Engineer: The starting design is an antibody Fv against cysteine dioxygenase from Streptomyces massasporeus, with each chain numbered sequentially rather than by an antibody scheme.

Target: MAPPQEHPGTVAEFVGLARSLAADRSQWEHLVRYDAAGRWYHRLRAGPGYEVWLLTWVPGQGSGLHNHGRSSGVLTVLAGTLTERTDVGRRVLRPGAQRVFAPGSVHQIDNDTLQPAVSLHVYHPALTPMPTHPAAHGEAHTQPGPVTA

Starting design: VH: DVQLQESGPSLVKPSQTLSLTCSVTGDSITSDDWSWIRKFPGNRLEYMGYVDFDGDTYYNPSLKSRISITRDTSKNQYYLDLNSVTTEDTATYYCANDDHGYWGQGTLVTVSA VL: DIVLTQSPATLSVTPGNSVSLSCRASQSISLILHWYQQKSHESPRLLIKAASILESGIPSRFSGSGSGTDFTLSINSVETEDFGMYFCQQSLKYPYTFGGGTKLEIK

Predicted starting complex, target first:
């Protein structure tokens, strides 16, 4: 009998993982911190071929225009509100909203509100340094802290 | 541009329900969180509660048993009901958008026999 | 509840001089502190968001600084239109709370 799979391996499973973690506030809420100098981030989990990150966004913080290199991303808003901007428009993301990003997709995420926001990010495969899009810059971190979703 | 306007009676008798309306223009009330804030004589401000984009509410524990916030999305309005008022509820009442910091002009409500 | 303490309660200033207004939080609120102006018979007007970000349309003589528990609103070269009430507000935790205000008045 093969052992049951204990971790996700597909995008649909990563969406489910993120939703399950989001619904159980005891898994993340006590970890939430805010950083005045830039977005705070914390690696919640590192599994085979993926990572889960917790990010916070003080009002006015943003990612800059970027892509995810070789990784797919699943962004889930846990608290507050974020705005995603692309070349075709903008999308407001409220708590419970999820976005799936293909490798190389380009967007910018901002906290346009007066309230803090918290988001959960699953990267598959695990993060590489994310290239910034030439038109914009977010806060520069070159090691595992997602610049954004 | 988003604008908020309070309306309702300026005088309410003790033990009655204070009922106010906030009319919102320039944005849909289903797109944000909408709050009520009051300013007492002496300039103390109190956050009373909100109704969110889904219609869920939060009430300040100091008011929880007396306060109700509702909305009518077809009129783009949301409402405050404050039950069993006393003279201590005399204040200027504001509606506000928490996400972007827009406030109405405020309406003075006096609670007096 | 997070208590915000503003000082001074009243600040008298001659137009052209510069002033600073203080807001102190009872616990760290990171940068999640906003400044409002309210003139007589007007709606509160957002000036500064997230401690230091100037709201669009607000004159550059207004600035904000601080993080954690201690925050300052500065007005360089006060103009007659600046007289009125100034409030700080935190939006980190519900219920949101406000400072007691500083009245800026002509000396």
């Amino acid at each position: 009998m093969a052992p049951p799979q204990e971790h996700p391996g597909t995008v649909a499973e990563f969406v489910g993982l993120a939703r399950s973690l989001a619904a159980d506030r005891s898994q993340w809420e006590h970890l939430v911190r805010y950083d005045a100098a830039g977005r705070w981030y914390h690696r919640l989990r590192a599994g085979p071929g993926y990572e889960v990150w917790l990010l916070t966004w003080v009002p006015g913080q943003g990612s800059g225009l970027h892509n995810h290199g070789r990784s797919s991303g699943v962004l889930t808003v846990l608290a507050g509100t974020l705005t995603e901007r692309t070349d075709v428009g903008r999308r407001v993301l409220r708590p419970g909203a999820q976005r799936v990003f293909a490798p190389g997709s380009v967007h910018q995420i901002d906290n346009d509100t007066l309230q803090p926001a918290v988001s959960l990010h699953v990267y598959h495969p695990a993060l590489t340094p994310m290239p910034t899009h030439p038109a914009a810059h977010g806060e520069a971190h070159t090691q595992p802290g997602p610049v954004t979703a | 541009d988003v604008q908020l306007q309070e309306s309702g009676p300026s005088l309410v008798k003790p033990s009655q329900t204070l009922s106010l309306t906030c009319s919102v223009t320039g944005d849909s009330i289903t797109s944000d969180d909408w709050s009520w804030i009051r300013k007492f004589p002496g300039n103390r401000l109190e956050y009373m509660g909100y109704v969110d984009f889904d219609g869920d509410t939060y009430y300040n524990p100091s008011l929880k048993s007396r306060i109700s916030i509702t909305r009518d999305t077809s009129k783009n309005q949301y409402y405050l009901d404050l039950n069993s008022v006393t003279t201590e509820d005399t204040a200027t009442y504001y509606c506000a958008n928490d996400d972007h910091g827009y406030w109405g002009q405020g309406t003075l409500v006096t609670v007096s026999a | 509840d997070i208590v915000l303490t503003q000082s001074p309660a009243t600040l008298s200033v001659t137009p052209g001089n510069s002033v600073s207004l203080s807001c102190r939080a009872s616990q760290s609120i990171s940068l999640i502190l906003h400044w409002y102006q309210q003139k007589s018979h007007e709606s509160p007007r957002l000036l500064i968001k997230a401690a230091s970000i100037l709201e669009s349309g607000i004159p550059s003589r207004f600035s904000g600084s601080g993080s954690g528990t201690d925050f300052t609103l500065s007005i360089n070269s006060v103009e007659t239109e600046d007289f009125g009430m100034y409030f700080c507000q935190q939006s980190l935790k519900y219920p949101y709370t406000f400072g007691g205000g500083t009245k800026l008045e002509i000396k």

How does it sit?

Analyst: All structures and outcomes here are computed predictions, with no experimental check. The Fv sits on a patch of target loops. Light H34, L46 and K49 surround target L114, whose backbone hydrogen-bonds to light H34, light S91 and the backbone of heavy D99. Target Q115 hydrogen-bonds to heavy D99 and light Y94 and Y96.

On one flank, target R94 forms a salt bridge with heavy D99, bonds to the heavy S31 backbone and lies against heavy F53. On the other, the light chain's loops cover target Y34, A36, V58, P59 and P116.

Engineer: What does light S30F do in the opening round?

Analyst: Predicted binding is essentially unchanged. This CDR-L1 serine only grazes target Y34, D35, A36 and V58. Phenylalanine rests against target Y34, but that contact apparently adds little, so the starting design remains the parent.

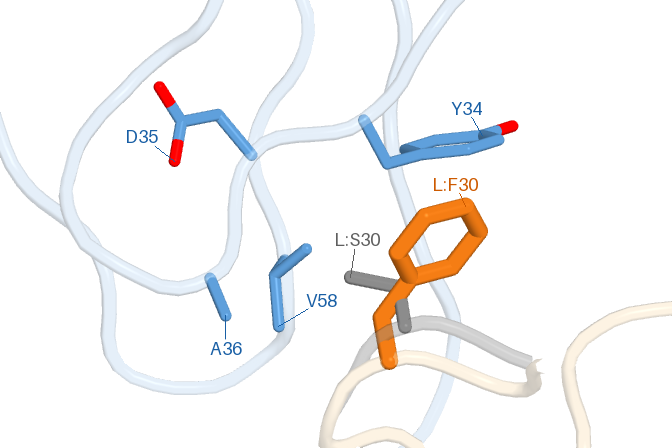
Light S30F near target Y34, D35, A36 and V58, with the old side chain gray, the new one orange and target residues blue. In every panel, a dashed line is a polar contact in that particular model; the discussion ignores those that don't recur across predictions.

Engineer: What about light H34I?

Analyst: That swap is expected to hurt. Isoleucine still touches target L114 but cannot reproduce histidine's hydrogen bond to its backbone. Light Y94 also loses its bond to target Q115, and a new one from heavy H100 to the target D112 backbone does not make up the loss. The position seems to need a polar group as well as packing.

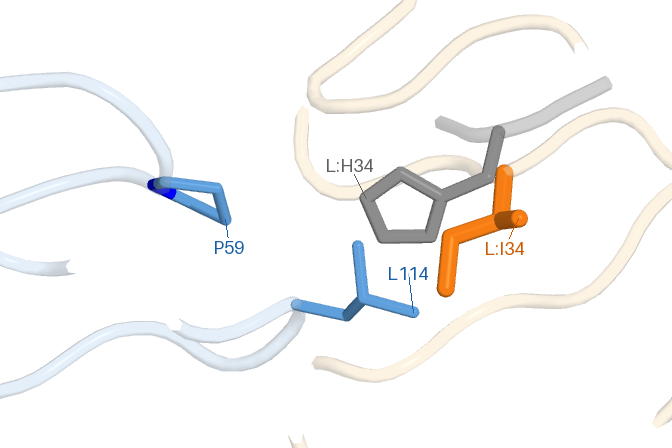
Light H34I with target P59 and L114.

Engineer: And the framework swap light K49F?

Analyst: It is predicted to destabilize the complex. Lysine, whose long chain is largely hydrocarbon, lies against target L114, and so does phenylalanine. The contacts do not explain the drop.

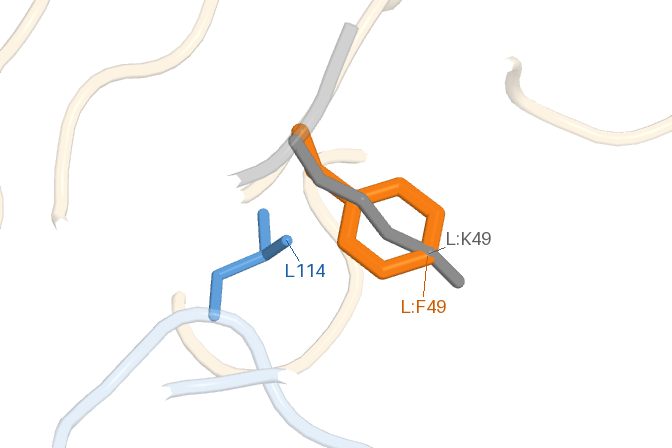
Light K49F beside target L114.

Engineer: How does heavy F53Y fare?

Analyst: It is expected neither to help nor to hurt, so the parent stays. The CDR-H2 phenylalanine leans on target R94 and P95, while tyrosine keeps only R94 and finds no bonding partner for its hydroxyl. Either ring appears to serve.

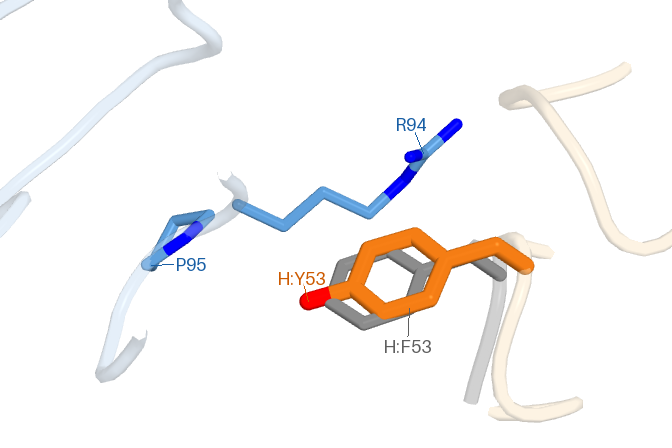
Heavy F53Y with target R94 and P95.

Engineer: What comes of heavy H100Y/light H34E?

Analyst: The pair is predicted to impair binding severely. In CDR-H3, tyrosine packs against target D112 and T113, where histidine made little contact. But the light-chain glutamate loses the bond to the target L114 backbone, and heavy D99 loses its bond to target Q115. A charge beside a leucine is plausibly costly, though the swaps cannot be judged separately.

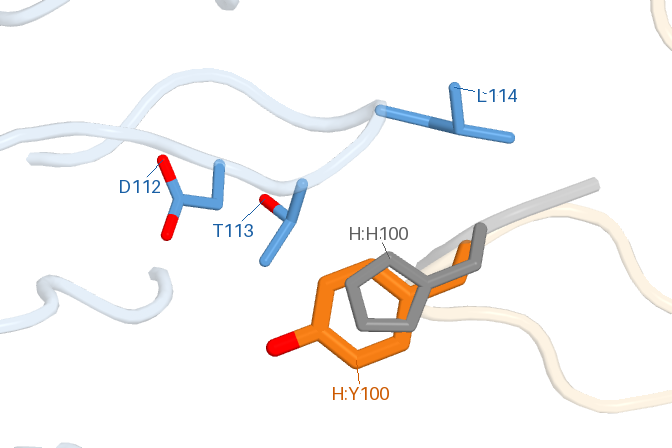
Heavy H100Y with target D112, T113 and L114.

Engineer: What about heavy G101I/light L31F/light S91L?

Analyst: Together they are expected to hurt badly. No reliable pose emerges, so there are no new contacts to read. In the parent, heavy G101 and light S91 sit by target L114, and light L31 touches target A36 and V58. All three side chains grow, so crowding is possible but unproven.

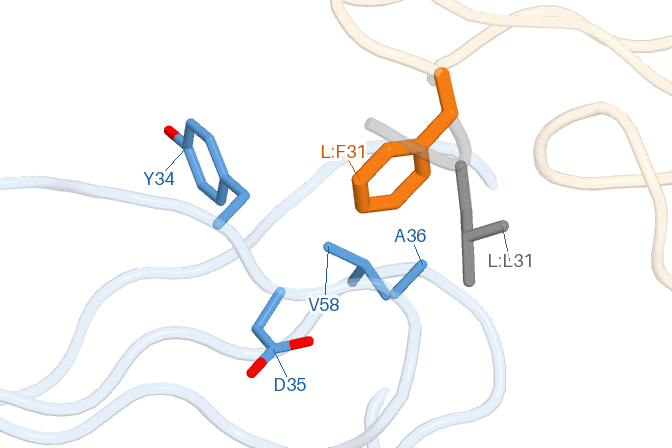
Light L31F with target Y34, D35, A36 and V58.

Engineer: How does light H34I/I53E/L92F compare with the parent?

Analyst: It is predicted to destabilize the complex greatly. Light I34 again lacks the bond to the target L114 backbone, and light Y94 again lets go of target Q115. Light E53 stays at the fringe of target P59 and G60, and light F92 meets target Y34 as leucine did. The contacts leave open why this fares worse than light H34I alone.

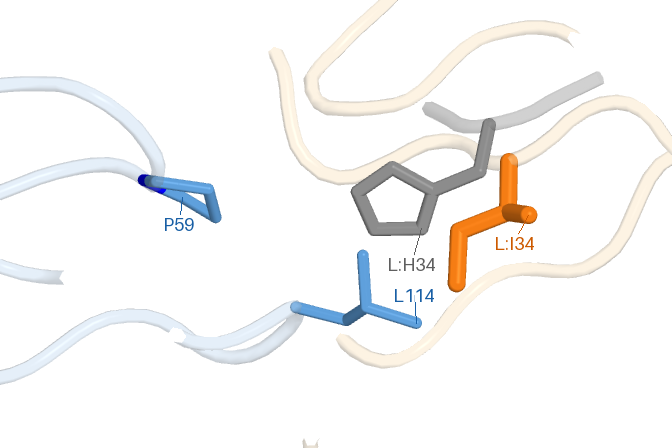
Light H34I with target P59 and L114.

Engineer: What happens with heavy D33S/heavy D99K/light L92F?

Analyst: Predicted binding is sharply impaired. The pose shifts, and lysine gives up aspartate's salt bridge to target R94 and its bonds to L114 and Q115. It ends up against target D112 and near the like charge of target R90. Neither heavy S33 nor light F92 holds a steady contact. The charge reversal is a likely contributor, though it is not isolated.

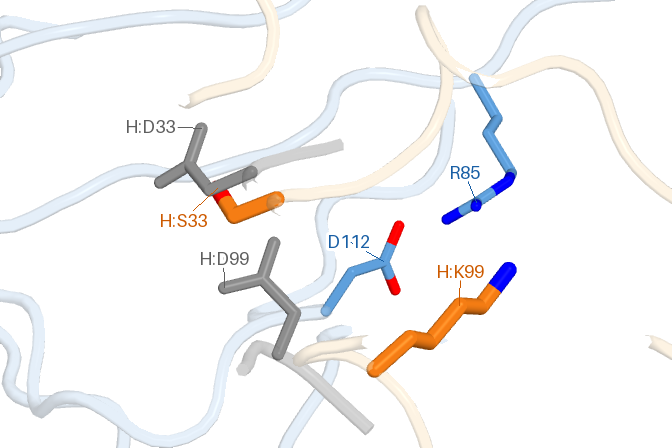
Heavy D99K and D33S with target R85 and D112, the old binder laid onto the new pose.

Engineer: And light H34V/I53V/Y96S?

Analyst: This round is expected to hurt a great deal. Light V34 touches target L114 without bonding to it, and light V53 has no steady contact. In CDR-L3, serine seems too short to replace tyrosine's packing and hydrogen bond with target Q115. Heavy D99 also loses its bond to target Q115, and light S91 its bond to L114, thinning the central polar network.

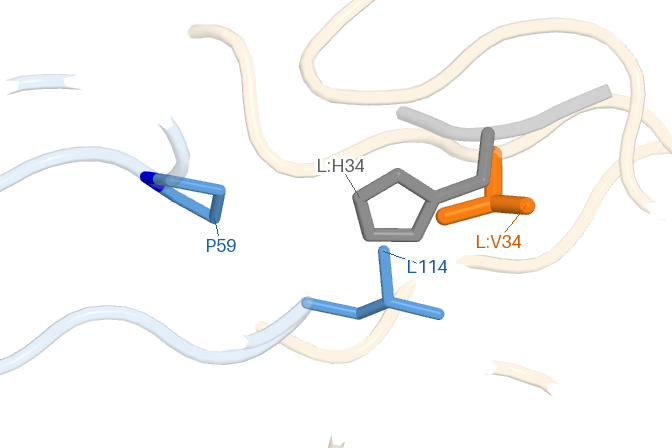
Light H34V with target P59 and L114.

Engineer: What does heavy S31V/D32L do in CDR-H1?

Analyst: The two swaps are predicted to destabilize the complex. The backbone bond from heavy position 31 to target R94 disappears, and both new side chains merely brush target V92. Heavy D99 loses its salt bridge and its backbone bond to target L114. The light chain gains some packing, but the added bulk seems to unseat the heavy side.

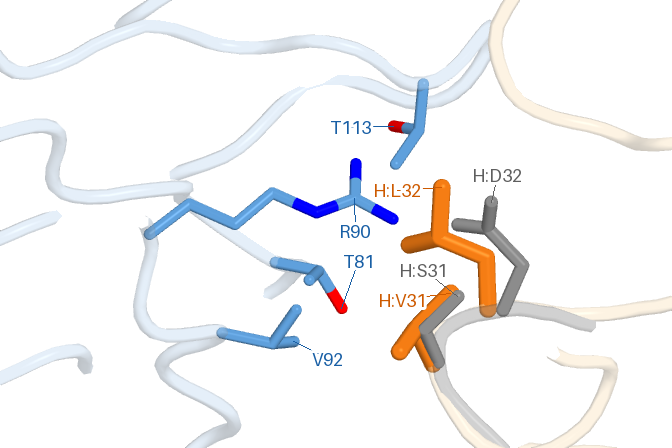
Heavy S31V and D32L with target T81, R90, V92 and T113, the old binder laid onto the new pose.

Engineer: What about heavy D56K/heavy D99F/light Y96L?

Analyst: The set is predicted to impair binding. Heavy position 56 has no steady contact before or after. Heavy F99 keeps the backbone bond to target L114 but loses the salt bridge, and neither it nor light L96 can hydrogen-bond to target Q115 through its side chain. That glutamine probably needs polar partners more than nonpolar cover.

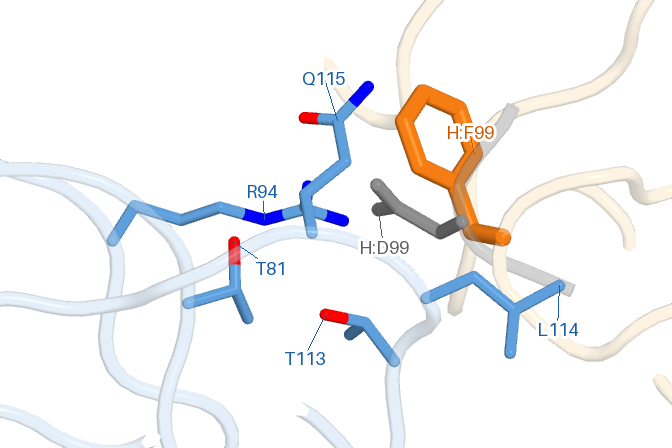
Heavy D99F with target T81, R94, T113, L114 and Q115.

Engineer: How does heavy S31G/D99N turn out?

Analyst: It is predicted to stabilize the complex and becomes the new parent. Glycine keeps the backbone bond to target R94, which needs no side chain. Asparagine, close to aspartate in shape, keeps the packing on target T113 and the bonds to L114 and Q115. The salt bridge goes, so it appears dispensable here. A neutral amide may be cheaper to bury, but either swap could account for the gain.

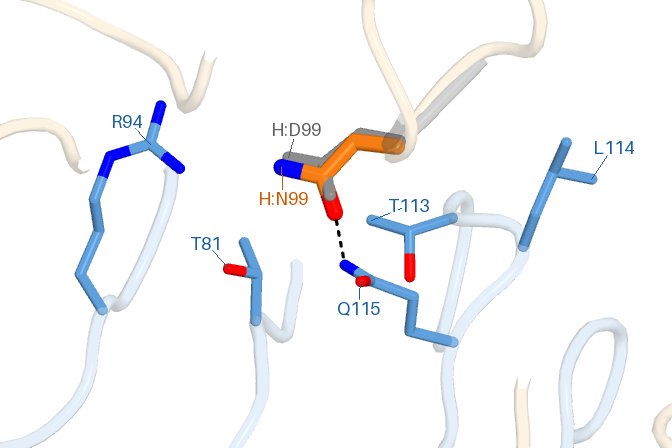
Heavy D99N with target T81, R94, T113, L114 and Q115.

Engineer: On that parent, what does heavy G101W/light I32V/light K49W do?

Analyst: It is expected to hurt. Both tryptophans touch target L114, and light W49 also reaches target P59, G60 and D112. However, the smaller light V32 gives up target Y34 and P116, and heavy N99 loses its backbone bond to target L114. The rings may push that loop out of position, and even a new salt bridge from heavy D32 to target R94 does not compensate.

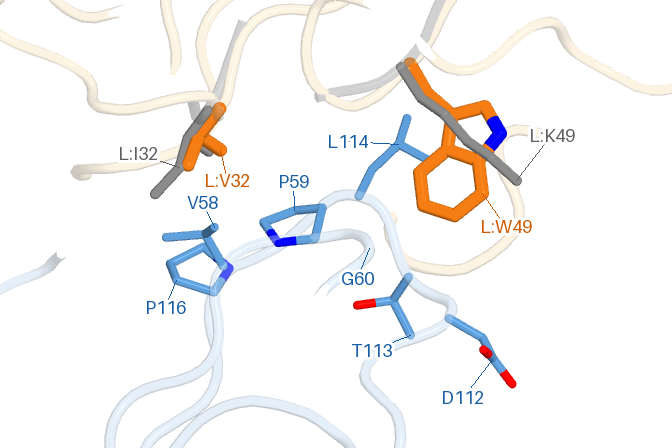
Light I32V and K49W with target V58, P59, G60, D112, T113, L114 and P116.

Engineer: What about light S30I by itself?

Analyst: This swap is predicted to improve binding and is carried forward. Where serine only skims the surface, isoleucine settles against both target Y34 and A36. Phenylalanine reached only Y34, on the earlier parent, which suggests that a compact, branched side chain fits this nonpolar patch better.

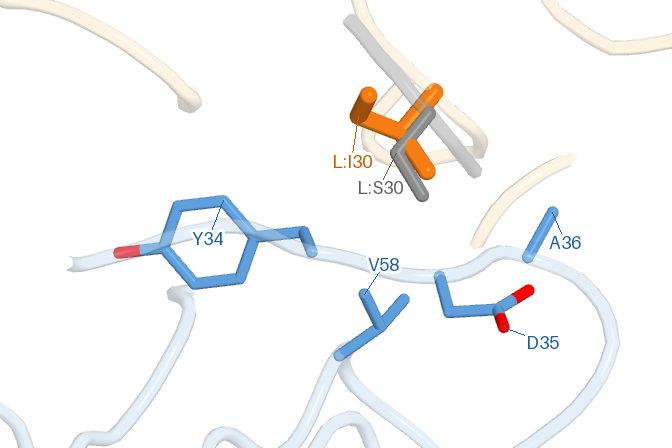
Light S30I with target Y34, D35, A36 and V58.

Engineer: And light L31T/S91G/Y96H?

Analyst: The trio is expected to help, and all three enter the parent. Threonine keeps leucine's contact with target A36 but not V58. Glycine gives up serine's bond to the target L114 backbone, while histidine preserves tyrosine's packing and bond with target Q115. Since contacts are lost, they offer no clear reason for the gain. Smaller side chains may let the loops seat more comfortably.

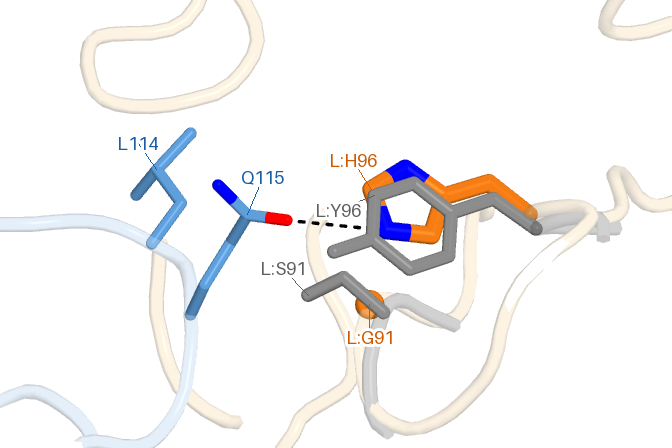
Light S91G and Y96H with target L114 and Q115.

Engineer: What is the effect of heavy D32P/light Y94V?

Analyst: Binding is predicted to be impaired. Valine loses tyrosine's hydrogen bond to target Q115, although heavy D33 picks one up. Proline makes little contact, and the backbone bond to target R94 moves from heavy G31 to heavy T30, hinting at a reshaped loop. Either swap could be responsible, and the parent stands.

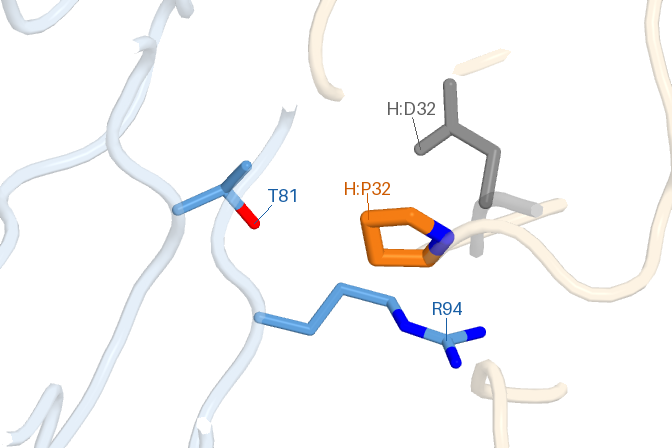
Heavy D32P with target T81 and R94.

Engineer: What about heavy N99F/light I30S/light G91S?

Analyst: That combination is predicted to destabilize the complex severely. Phenylalanine packs against target T81, T113 and Q115 and keeps the backbone bond to L114. Yet asparagine's bond to target Q115 is gone, as is the one from light H96. Light S30 gives up the packing on target Y34 and A36, and the restored bond from light S91 to target L114 does not rescue the design.

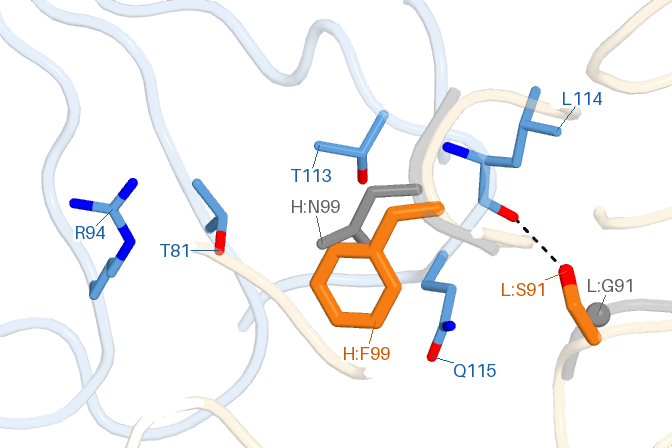
Heavy N99F and light G91S with target T81, R94, T113, L114 and Q115.

Engineer: Which design comes out best overall?

Analyst: The one carrying heavy S31G/D99N and light S30I/L31T/S91G/Y96H. It is predicted to bind far better than the start, with a confidently modelled interface.

Final design: VH: DVQLQESGPSLVKPSQTLSLTCSVTGDSITGDDWSWIRKFPGNRLEYMGYVDFDGDTYYNPSLKSRISITRDTSKNQYYLDLNSVTTEDTATYYCANDNHGYWGQGTLVTVSA VL: DIVLTQSPATLSVTPGNSVSLSCRASQSIITILHWYQQKSHESPRLLIKAASILESGIPSRFSGSGSGTDFTLSINSVETEDFGMYFCQQGLKYPHTFGGGTKLEIK

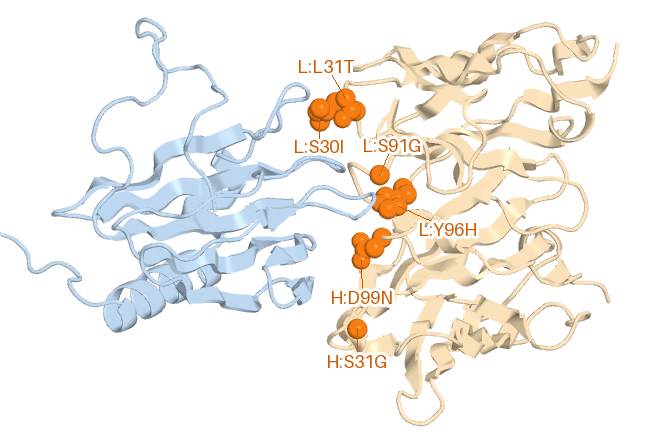
The whole final complex, with the target pale blue, the binder pale orange and side chains that differ from the start as orange spheres.

Engineer: So what does this target want from a binder?

Analyst: The predictions favor a pocket that both packs and hydrogen-bonds around target L114 and Q115. Light H34 and the heavy N99 backbone hold the leucine's backbone, while light L46 and K49 flank the residue. The glutamine is best served by polar partners at heavy N99 and light Y94 and H96.

Around that core, they favor branched nonpolar side chains at light 30 and 32, covering target Y34, A36, V58, P59 and P116. Target R94 suits a small residue at heavy 31 and an aromatic ring at heavy 53. Neither its salt bridge nor the light S91 hydrogen bond appears essential.

They disfavor replacing light H34, putting a ring at light 49, or stripping target Q115 of its polar partners. Lysine or phenylalanine at heavy 99 and bulk at heavy 101 also look unfavorable, though those appear only alongside other swaps.